# Mutations in a helical minibinder against a PhnB-like protein

The target was a PhnB-like domain-containing protein from Rhodobacterales, and the sequence used may represent a single domain. Its binding site spanned β-strands bearing aromatic and charged side chains, together with neighbouring loops, one rich in methionine. The 78-residue minibinder met this surface with two helices joined by a loop.

Target sequence: MQPIPYLFFSNTAREAFTYYGEVFGADPEIMEMGDQMPGVDPKTVMHAALKVGDGWIYGSDDPSGTDFSAMAGCNIHVSFPTVDEATRVFNALSDGGEVRMPLEATFWAPAFGAFSDRFGIRWMVSADPAE

Starting binder: SRLRRRLERERRETERDMRARVSEYFMVTRLWAEWLREGKISPEEYEKFVEEFTEFFIETQRRLRERLERVRRALRAL

The predicted pose of the binder on its target:
């Protein structure tokens, strides 16, 4: 059993999941509202899913309108076999966002960093020890 | 053998994905039902979503079942 993040976006879920698919090397499944609903943006994402390693992330565009709030009090952690992979993902996801902890070696990981991406999702990225 | 271990890993992964997509289906449809109850979406939006997501779910299960059968057949041939 593994927890699965369900992410909410303010009308940016299609762009976010498309980009996450590029970064993580997987094809997202994106279901949009379409043009049959008057007064609703046809590109509104009803549901999206992306396989990330052995797990999943899901998400949608939140219909709460002006009451939408950015993610707080939570981070998604992803780890990679190498520093090079962790660095690539850290740089890609943090682009246009806010770096909170730069990607650096720690006593327990050869690379660790934390940031909010440009879609408002909070991440922690690490590299596994070699061996 | 390495091939057997790879096929066994793929089988377990496919089975796990099939279960995950079932849980996804029921969780997401309940989320939309809650939004309907809260007035954040219309009954028409809810019905459209449920209809399309159900079709998507059925097709997803069909594809995963086919993949599982392919892997199981390969394992039986070893």
């Amino acid at each position: 059993m593994q927890p699965i993040p369900y992410l909410f976006f303010s009308n940016t879920a299609r762009e976010a999941f498309t980009y996450y698919g590029e970064v993580f090397g997987a094809d997202p499944e994106i279901m949009e509202m379409g043009d049959q609903m008057p007064g609703v943006d046809p590109k509104t994402v009803m549901h999206a899913a992306l396989k990330v390693g052995d797990g999943w992330i899901y998400g949608s565009d939140d219909p709460s309108g002006t009451d939408f709030s950015a993610m707080a009090g939570c981070n998604i952690h992803v780890s990679f076999p190498t520093v090079d992979e962790a660095t690539r993902v850290f740089n890609a996801l943090s682009d246009g966002g806010e770096v909170r902890m730069p990607l650096e070696a720690t006593f327990w990981a050869p690379a660790f960093g934390a940031f909010s991406d440009r879609f408002g999702i909070r991440w922690m990225v690490s590299a596994d020890p070699a061996e | 053998s390495r091939l057997r271990r790879r096929l066994e890993r793929e089988r377990r992964e496919t089975e796990r994905d099939m279960r995950a997509r079932v849980s996804e289906y029921f969780m997401v449809t309940r989320l939309w039902a809650e939004w309907l109850r809260e007035g954040k979406i219309s009954p028409e939006e809810y019905e459209k979503f449920v209809e399309e997501f159900t079709e998507f779910f059925i097709e997803t299960q069909r594809r995963l079942r086919e993949r599982l059968e392919r892997v199981r057949r390969a394992l039986r041939a070893l």

All structures and binding effects described here were computed, and none was measured in the laboratory. Each mutant was made from, and compared with, the best design so far. Mutations always refer to the binder.

## Contacts along the strands and their margins

The first mutant combined R21→V in helix 1 with I41→V in the loop. R21 had formed a salt bridge with target E29 and rested against target W56, while I41 grazed target P63. Predicted binding was reduced. The binder shifted its pose and neither valine held a contact, plausibly because valine has neither arginine's charge nor its reach.

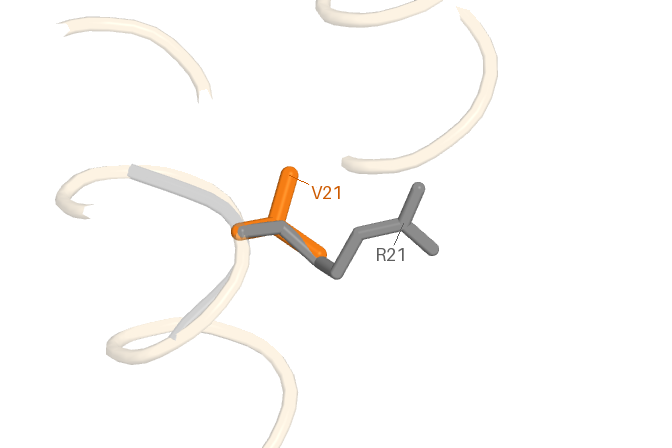
R21→V, with the old binder laid onto the new pose and no target residue near enough to draw; close-ups show old side chains in gray, new ones in orange and target residues in blue. Throughout, dashed lines are the polar contacts of just the one model drawn; the text counts only contacts that most of the models share.

R21→D was next joined by W32→L and F56→L. Besides the R21 salt bridge, this involved W32, which hydrogen-bonded to the backbone of target M46, and F56, which lay against target E29. Predicted binding was greatly reduced, and no reliable complex emerged. Aspartate could repel E29 and leucine cannot donate tryptophan's hydrogen bond, but these effects were not separated.

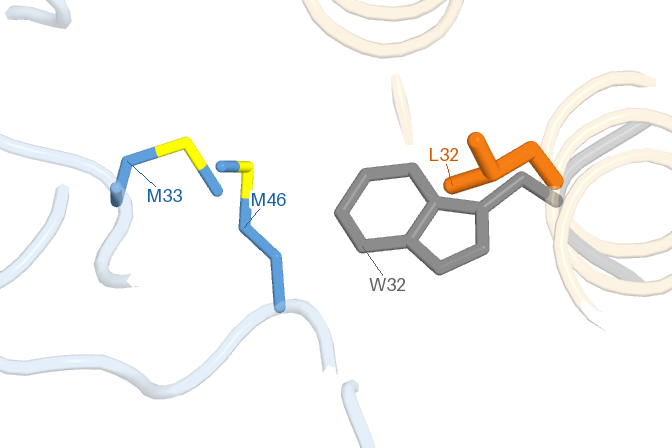
W32→L beside target M33 and M46, with the mutant laid onto the earlier pose.

In helix 2, E45→R and K48→R replaced residues that both touched target M37. The pair reduced predicted binding and left the binder's placement uncertain. Neighbouring arginines may have suited this largely nonpolar loop poorly.

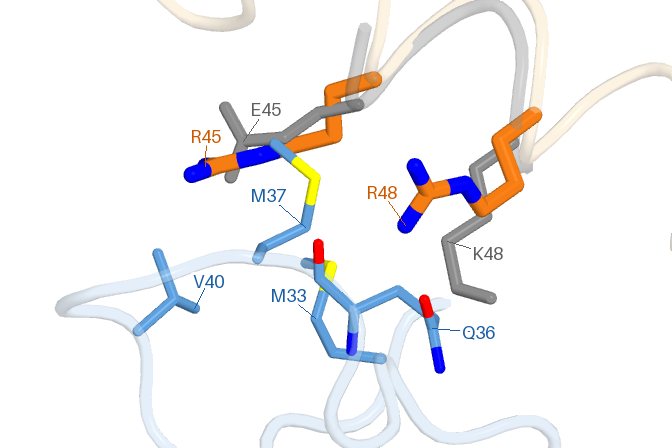
E45→R and K48→R near target M33, Q36, M37 and V40.

Another mutant paired E45→R, again facing target M37, with D17→E, which lengthened the salt-bridge partner of target K51. A large reduction in predicted binding followed, with no dependable pose. The longer acid might have fitted K51 less well, although E45→R could also have been responsible.

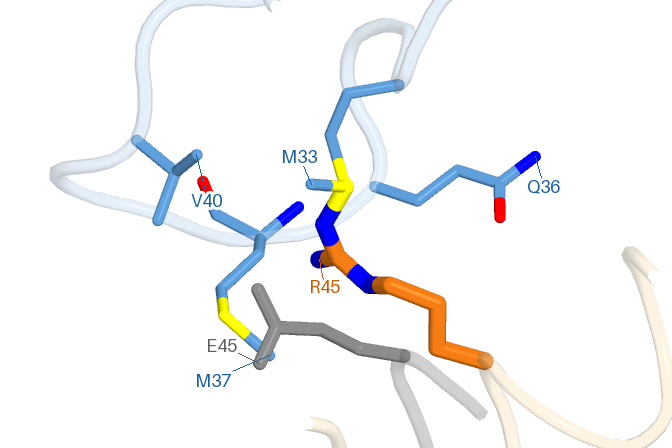
E45→R near target M33, Q36, M37 and V40.

D17→V and E24→V exchanged two helix 1 acids for valine. D17 had paired with target K51, and E24 had hydrogen-bonded to target H47 while lying against target Y58. Predicted binding was sharply reduced. The complex could not be modelled reliably, perhaps because valine can sustain neither polar interaction.

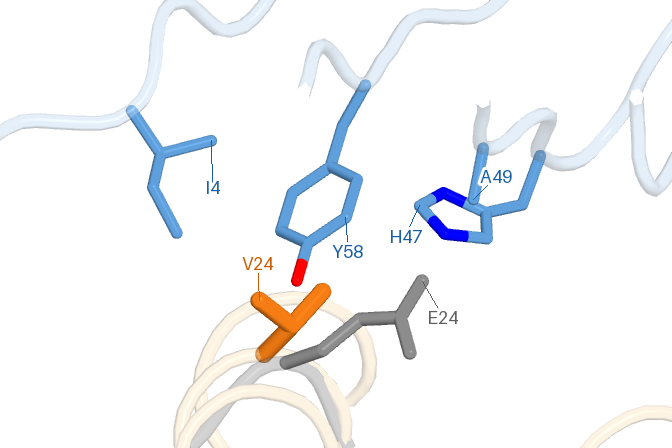
E24→V near target I4, H47, A49 and Y58, with the mutant laid onto the earlier pose.

E13→K reversed a helix 1 charge that sat close to the similarly charged target D54. Predicted binding was strongly reduced, and the pose became uncertain. Relieving that repulsion should have helped, so the contacts did not explain the result, although the lysine may have been repelled by nearby target K51.

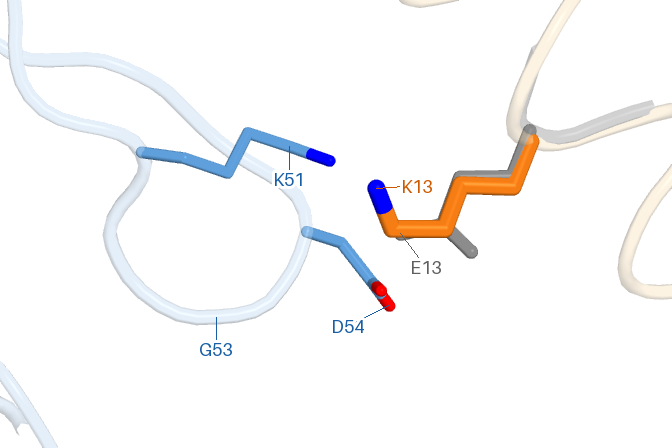
E13→K near target K51, G53 and D54, with the mutant laid onto the earlier pose.

## Helix 2 and the methionine-rich loop

K48→Y placed an aromatic ring where lysine had touched target M37. Predicted binding was improved, and this mutant became the best design so far. Y48 hydrogen-bonded to the backbone of target M33 and nestled against M33, Q36, M37 and M46. Tyrosine probably suited the spot because it offers a flat surface for methionines as well as a hydroxyl for an exposed backbone.

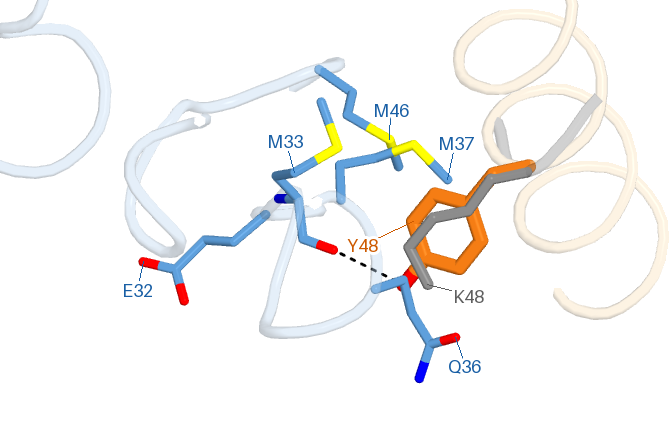
K48→Y among target E32, M33, Q36, M37 and M46.

E44→N and E52→Q neutralised two acids in helix 2. E44 had contacted target M37, whereas E52 only brushed target M31 and M46. Predicted binding was essentially unchanged, and the mutations were not kept. Q52 settled against M46 while N44 drew away from M37, so a small gain may have offset a small loss.

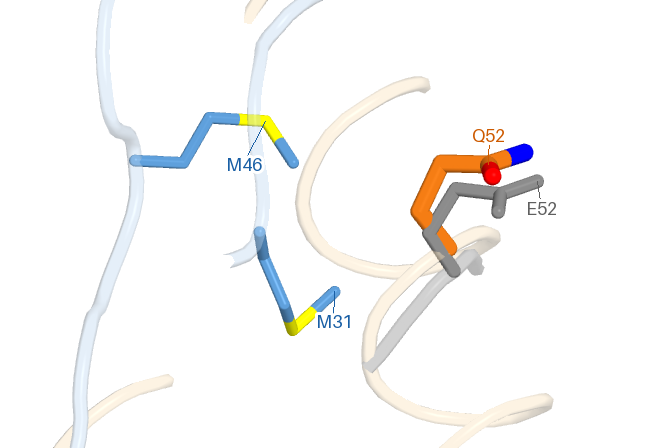
E52→Q beside target M31 and M46.

The next mutant carried E24→D, E44→K and F49→Y. E24 had been hydrogen-bonded to target H47, against target Y58 and near the like charge of target E29. E44 had touched target M37, and F49 target M33 and M46. Predicted binding was much reduced, with no trustworthy pose. Aspartate may have been too short to reach H47, though any of the mutations could have contributed.

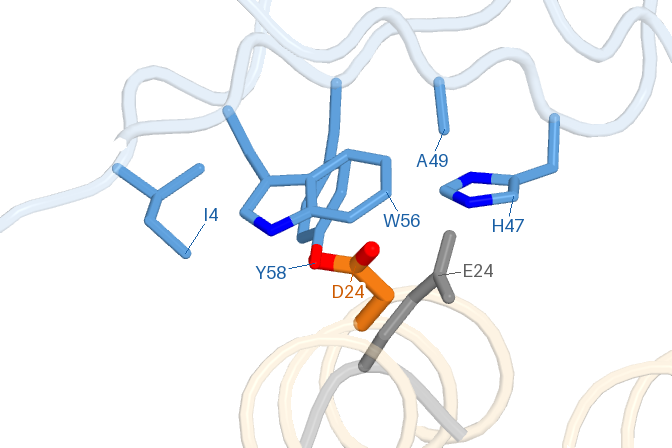
E24→D near target H47, A49, W56 and Y58, with the mutant laid onto the earlier pose.

I41→E, E45→L and E52→D were then combined. I41 now rested on target P63, E45 met target M37, and E52 lightly touched target M31 and M46. This combination greatly reduced predicted binding and gave no convincing complex. One possible cause was the charge introduced against the nonpolar ring of P63.

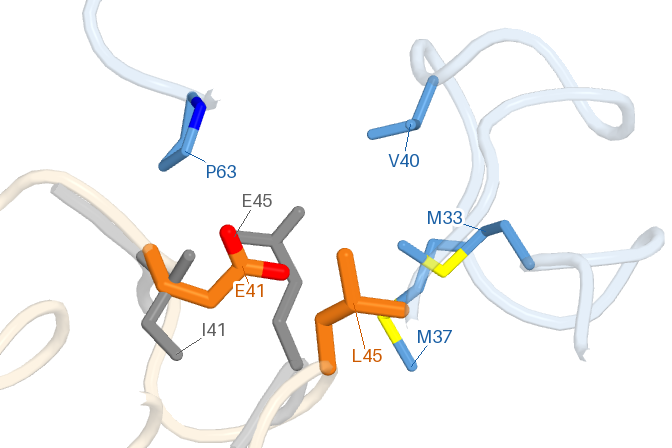
E45→L and I41→E near target M33, M37, V40 and P63, with the mutant laid onto the earlier pose.

E15→L, F49→R and E52→I followed. E15, in helix 1, had no lasting target contact, F49 lay against target M33 and M46, and E52 skimmed target M31 and M46. Predicted binding was improved, and all three mutations were carried forward. L15 stayed clear of the target, R49 retained both methionine contacts, and I52 pressed against M46. Meanwhile, binder W32 lost its hydrogen bond to M46, and binder Y48 lost touch with that residue. Isoleucine plausibly matched methionine better than glutamate had, and arginine's long aliphatic stem may have stood in for the ring, but no mutation could be credited alone.

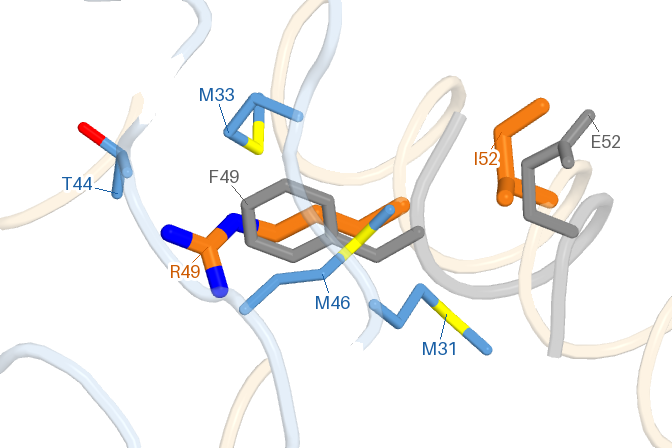
F49→R and E52→I beside target M31, M33, T44 and M46.

## The two helices and their connecting loop

V28→E and Y48→V altered one position in each helix. V28 had sat against target H47, while Y48 hydrogen-bonded to the target M33 backbone and also covered Q36 and M37. Predicted binding was heavily reduced, and the binder could not be placed reliably. Valine lacks tyrosine's reach and hydroxyl, and a charge at position 28 may have compounded the loss.

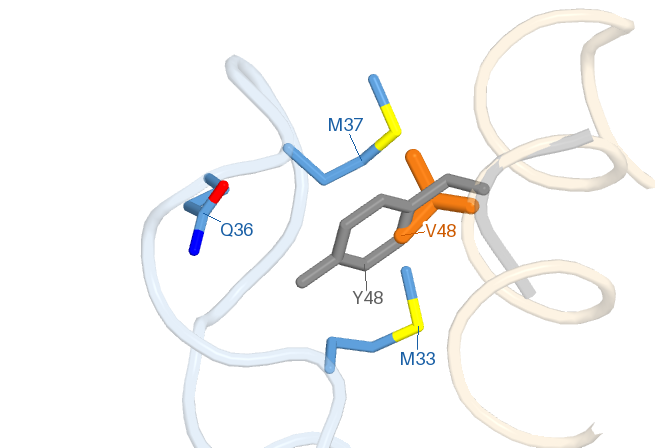
Y48→V near target M33, Q36 and M37, with the mutant laid onto the earlier pose.

I41→S put a small polar residue where isoleucine had leaned on target P63. Predicted binding was reduced. Serine made no persistent contact, binder K40 lost its hydrogen bond to target S64, and binder E45 left target M33. Binder E24 also approached the like charge of target E29, although binder R16 moved away from that of target K51. The isoleucine had probably helped seat the loop through nonpolar contact with the proline.

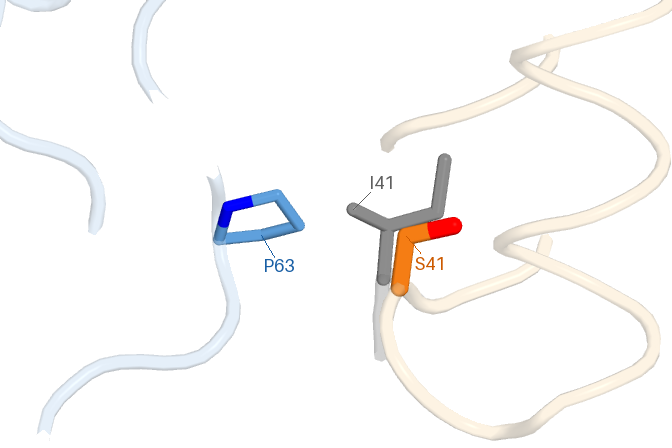
I41→S beside target P63.

Y48→W enlarged the ring that lay against target M33, Q36 and M37 and hydrogen-bonded to the M33 backbone. Predicted binding was about the same, so tyrosine was retained. Tryptophan preserved the hydrogen bond and the Q36 and M37 contacts, though it no longer packed against M33. Either aromatic hydrogen-bond donor apparently served here.

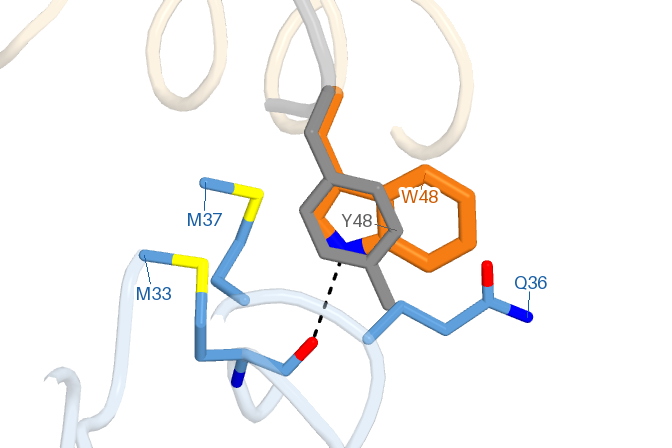
Y48→W beside target M33, Q36 and M37.

S23→D changed a helix 1 residue with no regular target partner, and the accompanying F56→A trimmed a helix 2 ring that touched target E29 and M31. The pair improved predicted binding and entered the best design so far. D23 remained out of contact, and A56 only grazed M31. Binder R16 no longer lay near the like charge of target K51, while the hydrogen bond from binder K40 to target S64 disappeared. These contacts did not clearly explain the gain, though less repulsion or less crowding near E29 might have helped.

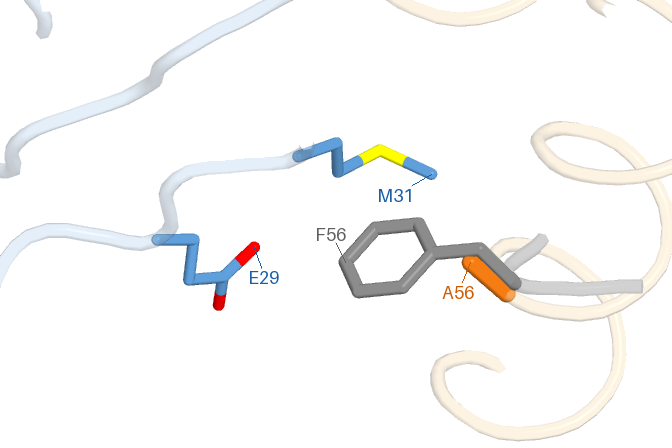
F56→A beside target E29 and M31.

E45→F, Y48→M and F53→L reshaped helix 2. E45 had touched target M33, Y48 had bonded to the M33 backbone while covering target Q36 and M37, and F53 had met target M31 and H47. Predicted binding was markedly reduced. F45 spread across target M33, Q36, M37 and M46, and binder K40 came to rest on target S64, but M48 kept only Q36 and L53 only M31. The added nonpolar contact apparently could not make up for the lost rings and hydrogen bond.

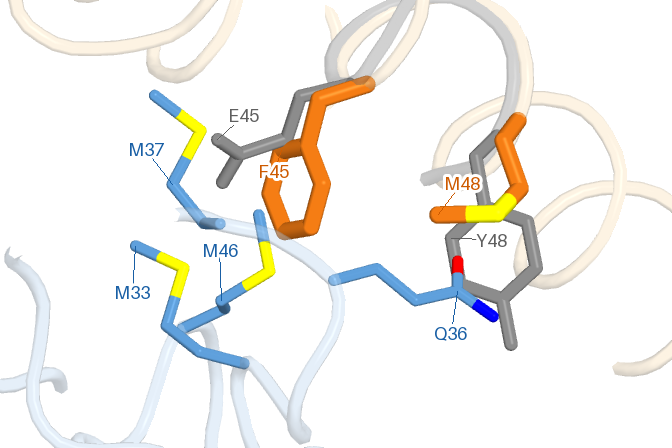
E45→F and Y48→M near target M33, Q36, M37 and M46, with the old binder laid onto the new pose.

## The interface as a whole

The best design overall carried E15→L, S23→D, K48→Y, F49→R, E52→I and F56→A. Its predicted binding was greatly improved over the starting design, and its interface was modelled with confidence.

Final binder: SRLRRRLERERRETLRDMRARVDEYFMVTRLWAEWLREGKISPEEYEYRVEIFTEAFIETQRRLRERLERVRRALRAL

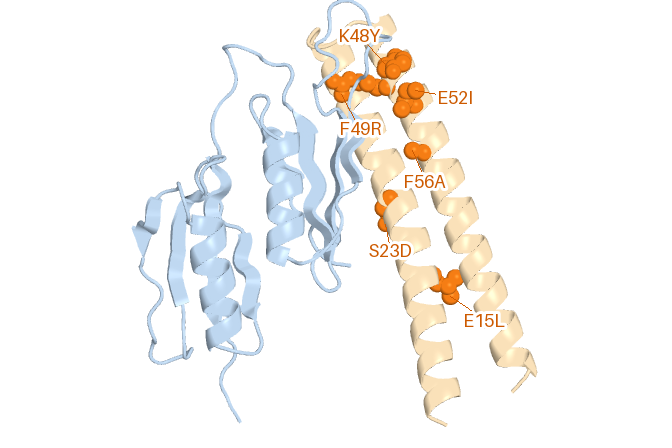
The final complex, with the target in pale blue, the binder in pale orange and side chains that differ from the start as orange spheres.

Along the target's strands, the predictions favored keeping the polar partners in helix 1: D17 for target K51, R21 for target E29 and W56, and E24 for target H47 and Y58. Mutants that altered them all fared worse, although each carried other mutations too. Binder M27, V28, L31, W32 and W35 supplied nonpolar cover for target Y6, F8, M46, H47, Y58 and P63, though only V28 and W32 were ever varied.

At the methionine-rich loop, the clearest preference was for an aromatic hydrogen-bond donor at binder position 48, either tyrosine or tryptophan, reaching the target M33 backbone. The favored design also placed the long side chain of R49 and the hydrophobic I52 against target M46, F53 against target M31 and H47, and I41 against target P63. A large residue was unnecessary at position 56.

The predictions argued against lysine at binder position 13 and serine at position 41, each tested alone. Less directly, they disfavored replacing E45, giving up the ring at position 48, and shortening the polar side chains that reached the target's strands.